Mutating a helical minibinder against a DUF7793 domain

A histidine stood out among the leucines and isoleucines of a helical surface on the target, a DUF7793 domain-containing protein from Bacteroidota. Nearby lay an acidic loop and a helical segment bearing arginines. The starting binder was a 65-residue, three-helix protein.

Target sequence: MKNFETEAYTMAINDDLLIEFKVKKNVKLQAKDIWESRDQSVNYMPGKKFFVLFEVDENFDVSVDARRAGASEEYSRHVAAVALCSNRLHEKIIGNLFLKINNPIVPTRFFDDRESAITWLKLQQTK

Starting binder: EEDFAKMSRVLIRFFLRLIDDGEMDIDEALDEIRQAKDEYGGDPRLVRFFERLAERLRRAYAARQ

The predicted pose of the binder on its target:
């Protein structure tokens, strides 16, 4: 397992290919954060595809370029599935709009609880 | 109340950014708020929240024109 942290997020890369990615409070996520986290994952376990639990926090914000990065074909080369997780209403609205607008190539789904998100990600691993 | 005020600020910022980036126009944003109001219409506090959110978004958008 590897842990990596910046001023924008924390990331735990588990040996079973699960990534727990959590955005810090009052952060506007940038495309560089997406690519940096991908690079750390690839460097830790080369040749693997990962399953990301993306946990948002209060006042979550994301740039256009970060949304495009997470929805892109390039991201899908290293990430097999993304679960977006939050129990706050405004974050649910934002997450569902993200899915509607960006139509990510990586299978991406919103959950309002962590257990359901992890269960779904593990099902993606068996495909 | 305090949670609703924070939620309003975050959602207004998010919608205005989508509009500025050309991913959505004002009418589409207001329609998304109306759809959310309909989905959560069983809670009168949330109905009020979405109505005020739409009003605030209209004002913020108009001020930019």
């Amino acid at each position: 397992m590897k842990n990596f942290e910046t001023e924008a997020y924390t990331m735990a890369i588990n040996d079973d290919l699960l990534i727990e990615f959590k955005v810090k409070k009052n952060v506007k996520l940038q495309a560089k954060d997406i690519w940096e986290s991908r690079d750390q994952s690839v460097n830790y376990m080369p040749g693997k595809k990962f399953f990301v639990l993306f946990e948002v926090d209060e006042n979550f914000d994301v740039s256009v370029d970060a949304r495009r990065a997470g929805a892109s074909e390039e991201y899908s080369r290293h990430v097999a599935a993304v679960a977006l997780c939050s129990n706050r209403l405004h974050e649910k609205i934002i997450g569902n709009l993200f899915l509607k607008i960006n139509n990510p190539i990586v299978p991406t789904r919103f959950f309002d609880d962590r257990e359901s998100a992890i269960t779904w990600l593990k099902l993606q691993q068996t495909k | 109340e305090e949670d609703f005020a924070k939620m309003s600020r975050v959602l207004i910022r998010f919608f205005l950014r989508l509009i500025d980036d050309g991913e959505m126009d004002i009418d589409e944003a207001l329609d998304e708020i109306r759809q959310a109001k309909d989905e959560y219409g069983g809670d009168p506090r949330l109905v009020r929240f979405f109505e005020r959110l739409a009003e605030r978004l209209r004002r913020a958008y108009a001020a930019r024109q």

All structures and binding effects described here were computed, and none was measured. Each mutant was compared with the parent, the best design up to that point.

The first mutation, F14E, replaced a phenylalanine in the binder's first helix that rested against Ile94 and Leu97 of the target. The calculation disfavored it, and the mutant could not be placed on the target with confidence. A carboxylate is costly to strip of water, and these hydrocarbon side chains probably offered nothing in return.

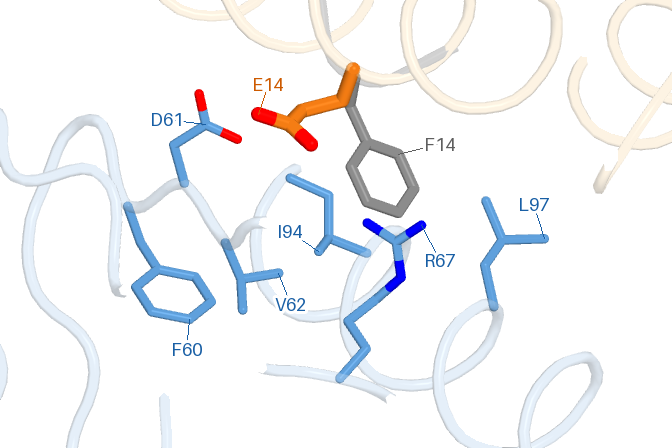
F14E is overlaid on the parent's pose near target Val62, Arg67, Ile94 and Leu97, with the old side chain gray, the new one orange and target residues blue. Dashes in these pictures mark polar contacts in a single prediction; the text goes by what most predictions agree on, which may be fewer bonds.

A36L, in the second helix, was combined with G41S, in a loop. Neither original residue made a lasting contact with the target. The predicted effect was positive, and this mutant became the parent. Leu36 reached target Ile93, while Ser41 still had no steady partner. Added hydrophobic packing was the likelier explanation, although the mutations were not tested separately.

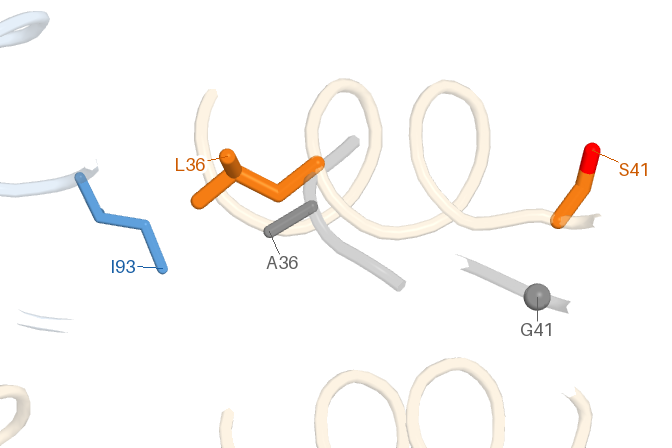
A36L and G41S are shown with target Ile93.

L11E changed a first-helix leucine that nestled among target His90, Ile93 and Ile94. It was expected to hurt badly, and no reliable binding arrangement emerged. The mutation presumably took away a close nonpolar fit and put a charge in its place.

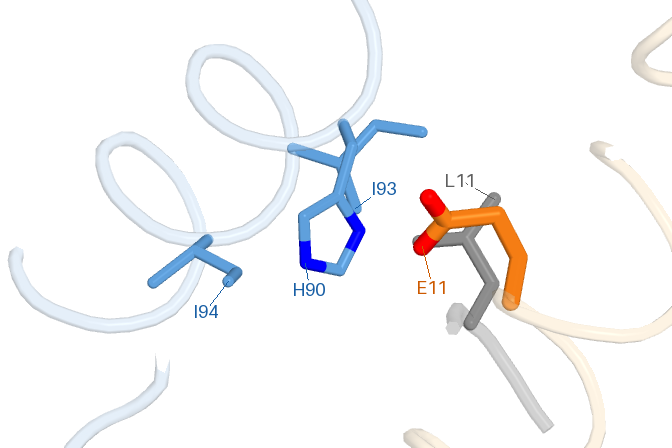
L11E is shown with target His90, Ile93 and Ile94.

K6M and R17P both fell in the first helix. In the parent, Lys6 formed a salt bridge with target Glu58, and Arg17 had no consistent contact. The prediction was essentially unchanged, so the parent was kept. Met6 lay against target His90, Pro17 grazed target Val64, and binder Phe14 lost touch with target Phe98. Either the salt bridge mattered little or gains and losses canceled.

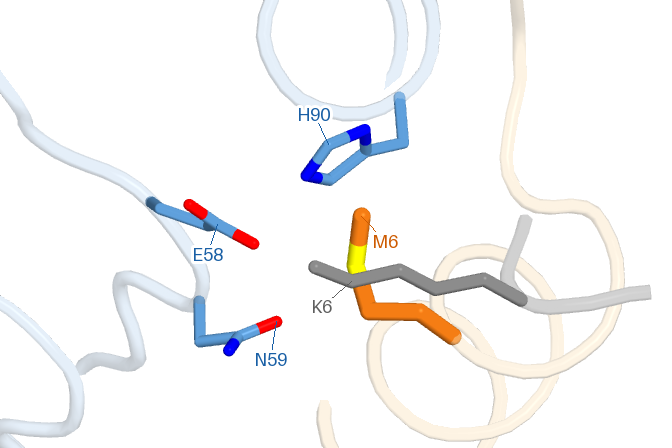
K6M is shown with target Glu58, Asn59 and His90.

E23K and E32Y replaced two binder glutamates. Glu23, in a loop, touched target Ile101, while Glu32, in the second helix, lay along target Leu97 and Lys100 and formed a salt bridge with the lysine. The predicted effect was negative. Lys23 still met Ile101, but Tyr32 retained only Leu97, and binder Phe14 again parted from target Phe98. The lost salt bridge may have been responsible, as may the new positive charge near the target's arginines.

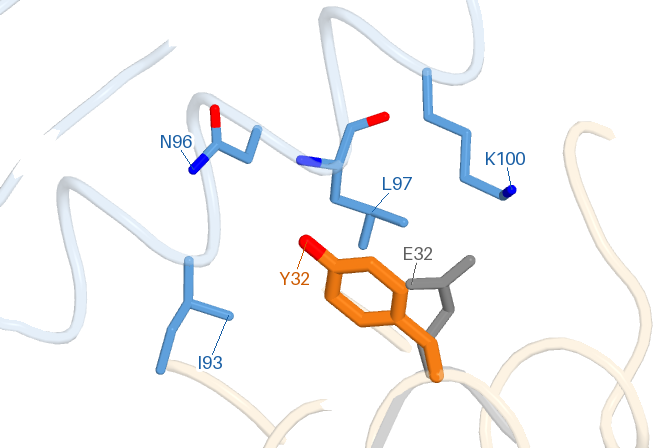
E32Y is shown with target Ile93, Asn96, Leu97 and Lys100, with the old binder overlaid on the new pose.

F14L was paired with M24K. Binder Phe14 contacted target Ile94, Leu97 and Phe98, and the loop residue Met24 just brushed target Ile101. The calculation strongly disfavored the pair and gave no dependable pose. Leucine may have been too small to replace the ring, but a lysine beside a nonpolar surface could also have contributed.

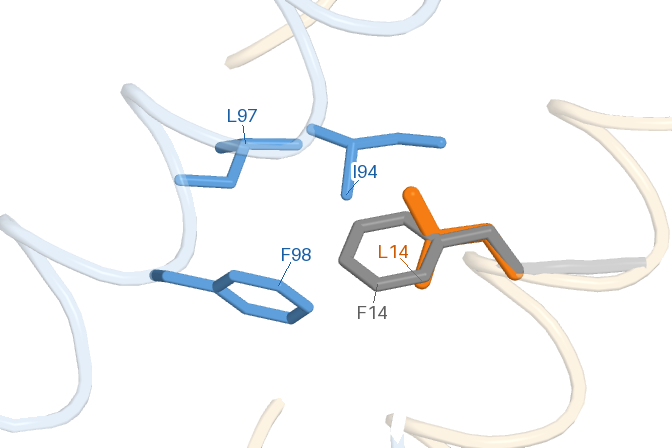
F14L is overlaid on the parent's pose with target Ile94, Leu97 and Phe98.

D21A shortened a first-helix aspartate that made only glancing contact with target Val64. The predicted effect was large and positive, and the mutant became the parent. Ala21 settled against Val64. Binder Arg13 now met target Asp61 in a salt bridge and hydrogen bonded to the backbone of target Phe60, while binder Phe14 and Leu18 lost their contacts with target Phe98 and Ile101, respectively. Trading a carboxylate for a methyl group beside the valine apparently let the helix seat differently.

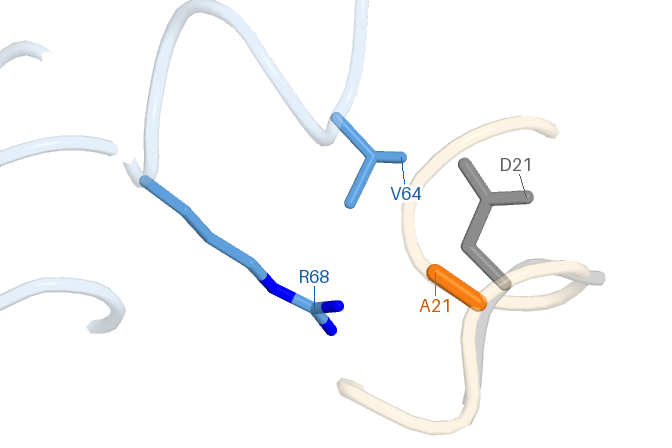
D21A is shown with target Val64 and Arg68.

A5P altered a residue near the start of the first helix that had no regular contact with the target. It was expected to help and was carried forward. Pro5 made no steady contact either, so the interface did not explain the gain. Proline is often tolerated in the first turn of a helix, and it may have stiffened this end of the binder.

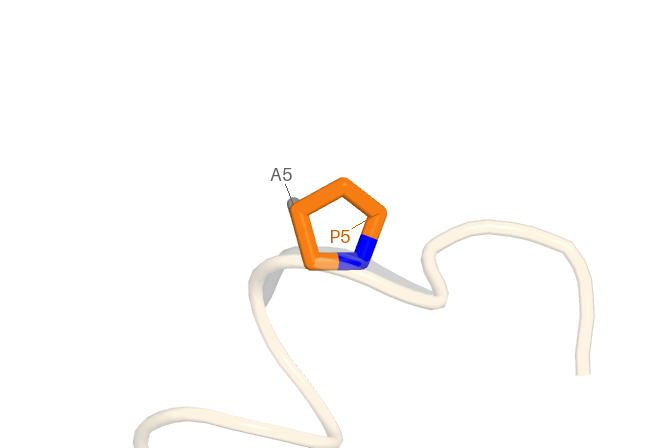
A5P is shown, with no target residue close enough to be drawn.

F14L was next combined with F50Y. Binder Phe14 now sat among target Val62, Arg67, Ile94 and Leu97, and Phe50, in the third helix, leaned on target Ile93. The predicted effect was strongly negative, and the complex could not be modeled confidently. The smaller residue at position 14 was again suspect, although burying a tyrosine hydroxyl near Ile93 might have carried its own cost.

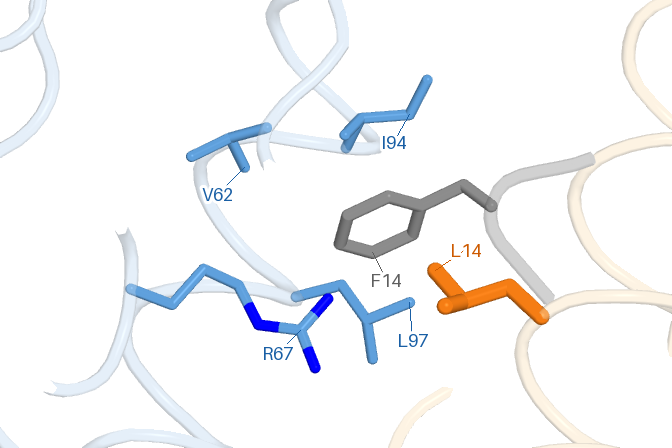
F14L is shown with target Val62, Arg67, Ile94 and Leu97.

L11Y with F14L moved the aromatic ring one turn along the first helix. Leu11 had contacted target His90, Ile93 and Ile94, and Phe14 had contacted target Val62, Arg67, Ile94 and Leu97. This mutant was heavily disfavored by the calculation, with no convincing pose. The two neighboring sites seemed to require particular shapes, though the penalty could not be divided between the mutations.

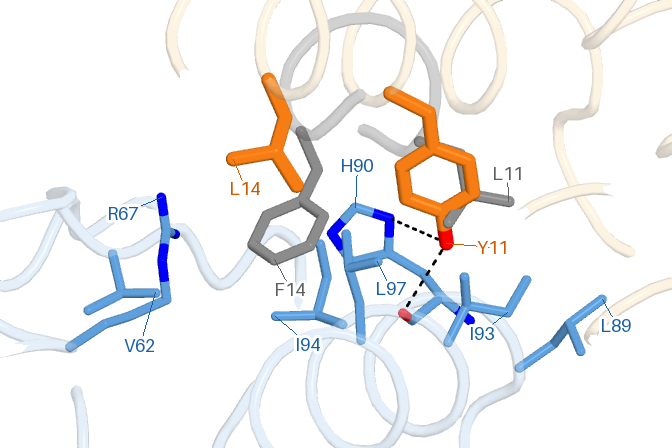
L11Y and F14L are shown with target Val62, Arg67, Leu89, His90, Ile93, Ile94 and Leu97.

V10A and R17S reduced two first-helix side chains. Val10 touched target His90. Arg17 formed a salt bridge with target Asp61, hydrogen bonded to the backbone of target Val62 and rested on target Val64, but also lay near the like charge of target Lys28. The calculation favored the pair, which became the parent. Ala10 lightly touched target His90 and Ile94, Ser17 skimmed target Val64 and Arg67, and binder Glu23 gained a hydrogen bond to target Asn102. Relief of repulsion or crowding may have outweighed the lost contacts, but neither mutation could be credited alone.

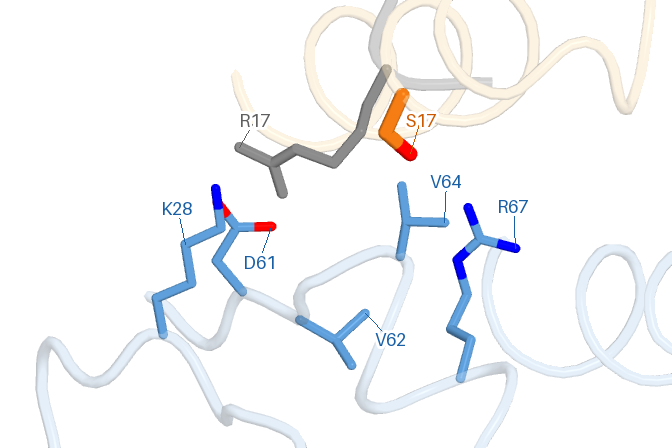
R17S is shown with target Lys28, Asp61, Val62, Val64 and Arg67.

K6R exchanged the lysine paired with target Glu58 for another basic residue. The predicted effect was neutral, and the parent stayed. Arg6 preserved the salt bridge and added a hydrogen bond to target Asn59. Water competes well for polar groups at the edge of an interface, which may explain why the extra bond brought no clear benefit.

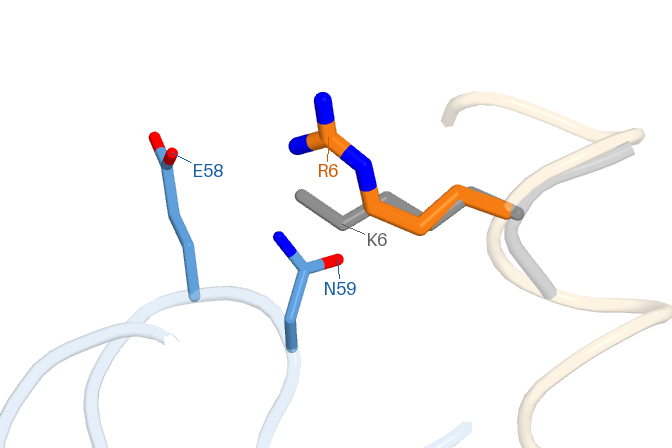
K6R is shown with target Glu58 and Asn59.

Y40F removed the hydroxyl from a second-helix tyrosine lying against target Leu89. It was expected neither to help nor to hurt and was not adopted. Phe40 kept the same contact, suggesting that the ring did the packing and the hydroxyl was dispensable.

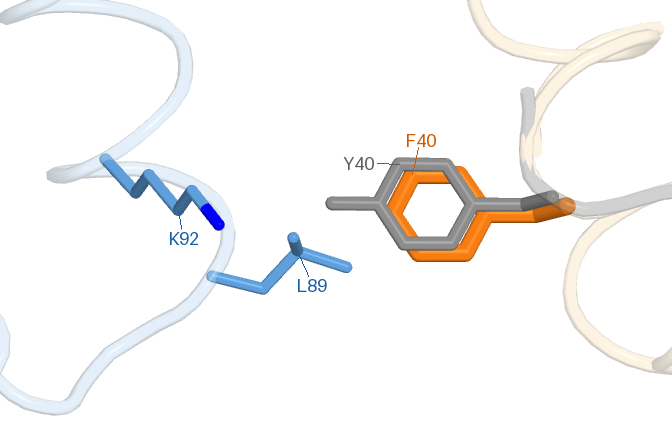
Y40F is shown with target Leu89 and Lys92.

L11A and L18I changed two first-helix leucines. Leu11 fitted against target His90, Ile93 and Ile94, and Leu18 was back in contact with target Ile101. The predicted effect was severely negative, and the pose became uncertain. Alanine probably left a gap at position 11, while the beta-branched isoleucine may have suited the helix or its neighbor less well.

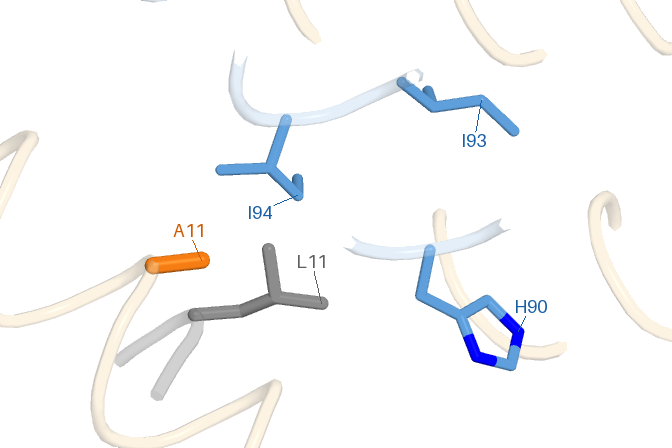
L11A is shown with target His90, Ile93 and Ile94.

L11K was made together with F15I, replacing the leucine at target His90, Ile93 and Ile94 and a first-helix phenylalanine that covered target Leu97. The calculation came out strongly against this mutant and found no trustworthy pose. Lysine probably fitted the leucine's nonpolar site as poorly as glutamate had. The separate cost of F15I remained unknown.

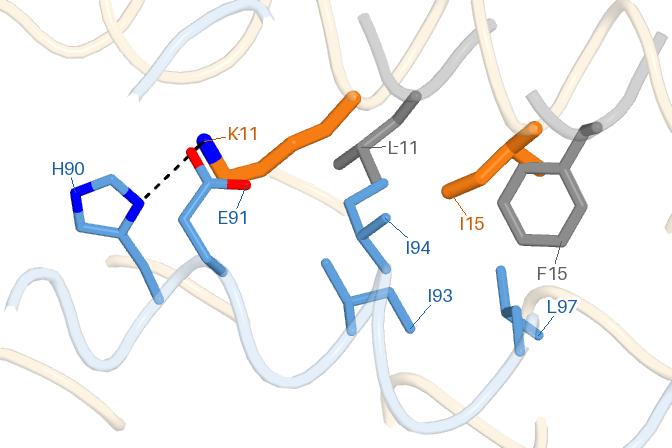
L11K and F15I are shown with target His90, Glu91, Ile93, Ile94 and Leu97.

E23D shortened the loop glutamate, which by now formed salt bridges with target Arg67 and Arg68, touched target Ile101 and hydrogen bonded to target Asn102. The calculation was indifferent, and Glu23 was retained. Asp23 lost the hydrogen bond but kept the other contacts, so charge seemed to matter more here than reach.

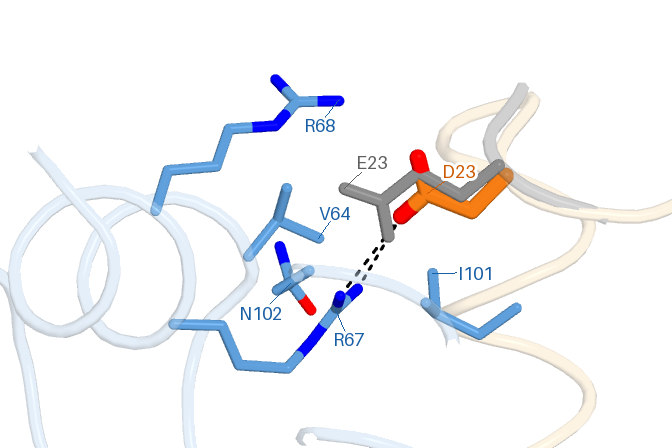
E23D is shown with target Val64, Arg67, Arg68, Ile101 and Asn102.

M7F put a ring in place of a first-helix methionine that lay across target Leu89 and His90. It was expected to hurt greatly. Phe7 contacted target His90, Ile93 and Ile94, while binder Leu11 lost His90 and Ile93 and binder Phe14 lost target Val62. New contacts joined binder Phe14 to target Ile101, binder Leu18 to target Arg67 and binder Gln35 to target Lys100. The rigid ring appeared to have taken over the site of Leu11 and shifted the helix into a poorer fit.

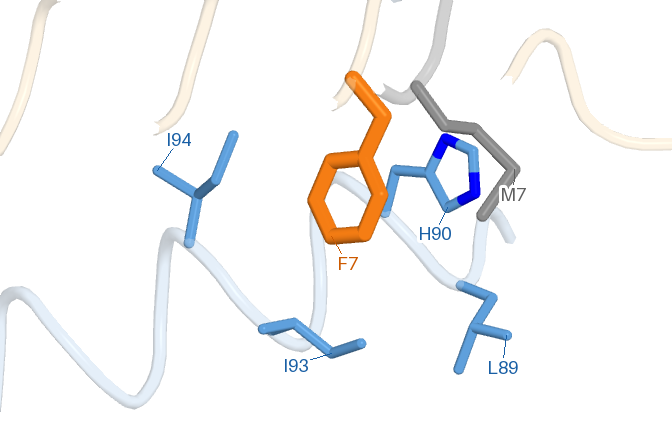
M7F is shown with target Leu89, His90, Ile93 and Ile94.

The best design was therefore the parent established by V10A and R17S, which also carried A5P, D21A, A36L and G41S. The calculation favored it by a wide margin over the starting binder and modeled its interface with confidence.

Final binder: EEDFPKMSRALIRFFLSLIDAGEMDIDEALDEIRQLKDEYSGDPRLVRFFERLAERLRRAYAARQ

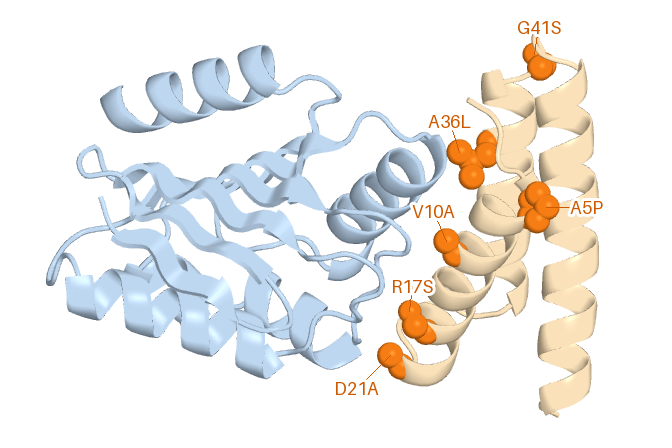
The final complex is shown with the target pale blue, the binder pale orange and the side chains that differ from the start as orange spheres.

The predictions favored a closely fitted hydrophobic center on the binder's first helix: a flexible methionine at position 7 over target Leu89 and His90, leucine at 11 against target His90, Ile93 and Ile94, and phenylalanine at 14 between target Val62, Arg67, Ile94 and Leu97. Binder Phe15, Leu18, Met24, Leu36, Leu46, Phe50 and an aromatic ring at 40 extended this cover from target Leu89 to Ile101. Alanine was preferred to aspartate at binder position 21, facing target Val64, and small residues at 10 and 17 were favored as a pair.

Around this center, the favored designs matched charges, with acidic binder residues at 23 for target Arg67 and Arg68 and at 32 for target Lys100, and basic ones at 13 for target Asp61 and, less critically, at 6 for target Glu58. The predictions argued against charge at binder positions 11 and 14, a bulky ring at 7, and replacing both glutamates at 23 and 32. Every mutant that altered Leu11 or Phe14 was disfavored, even when the replacement was hydrophobic, although those hydrophobic replacements were only examined alongside other mutations.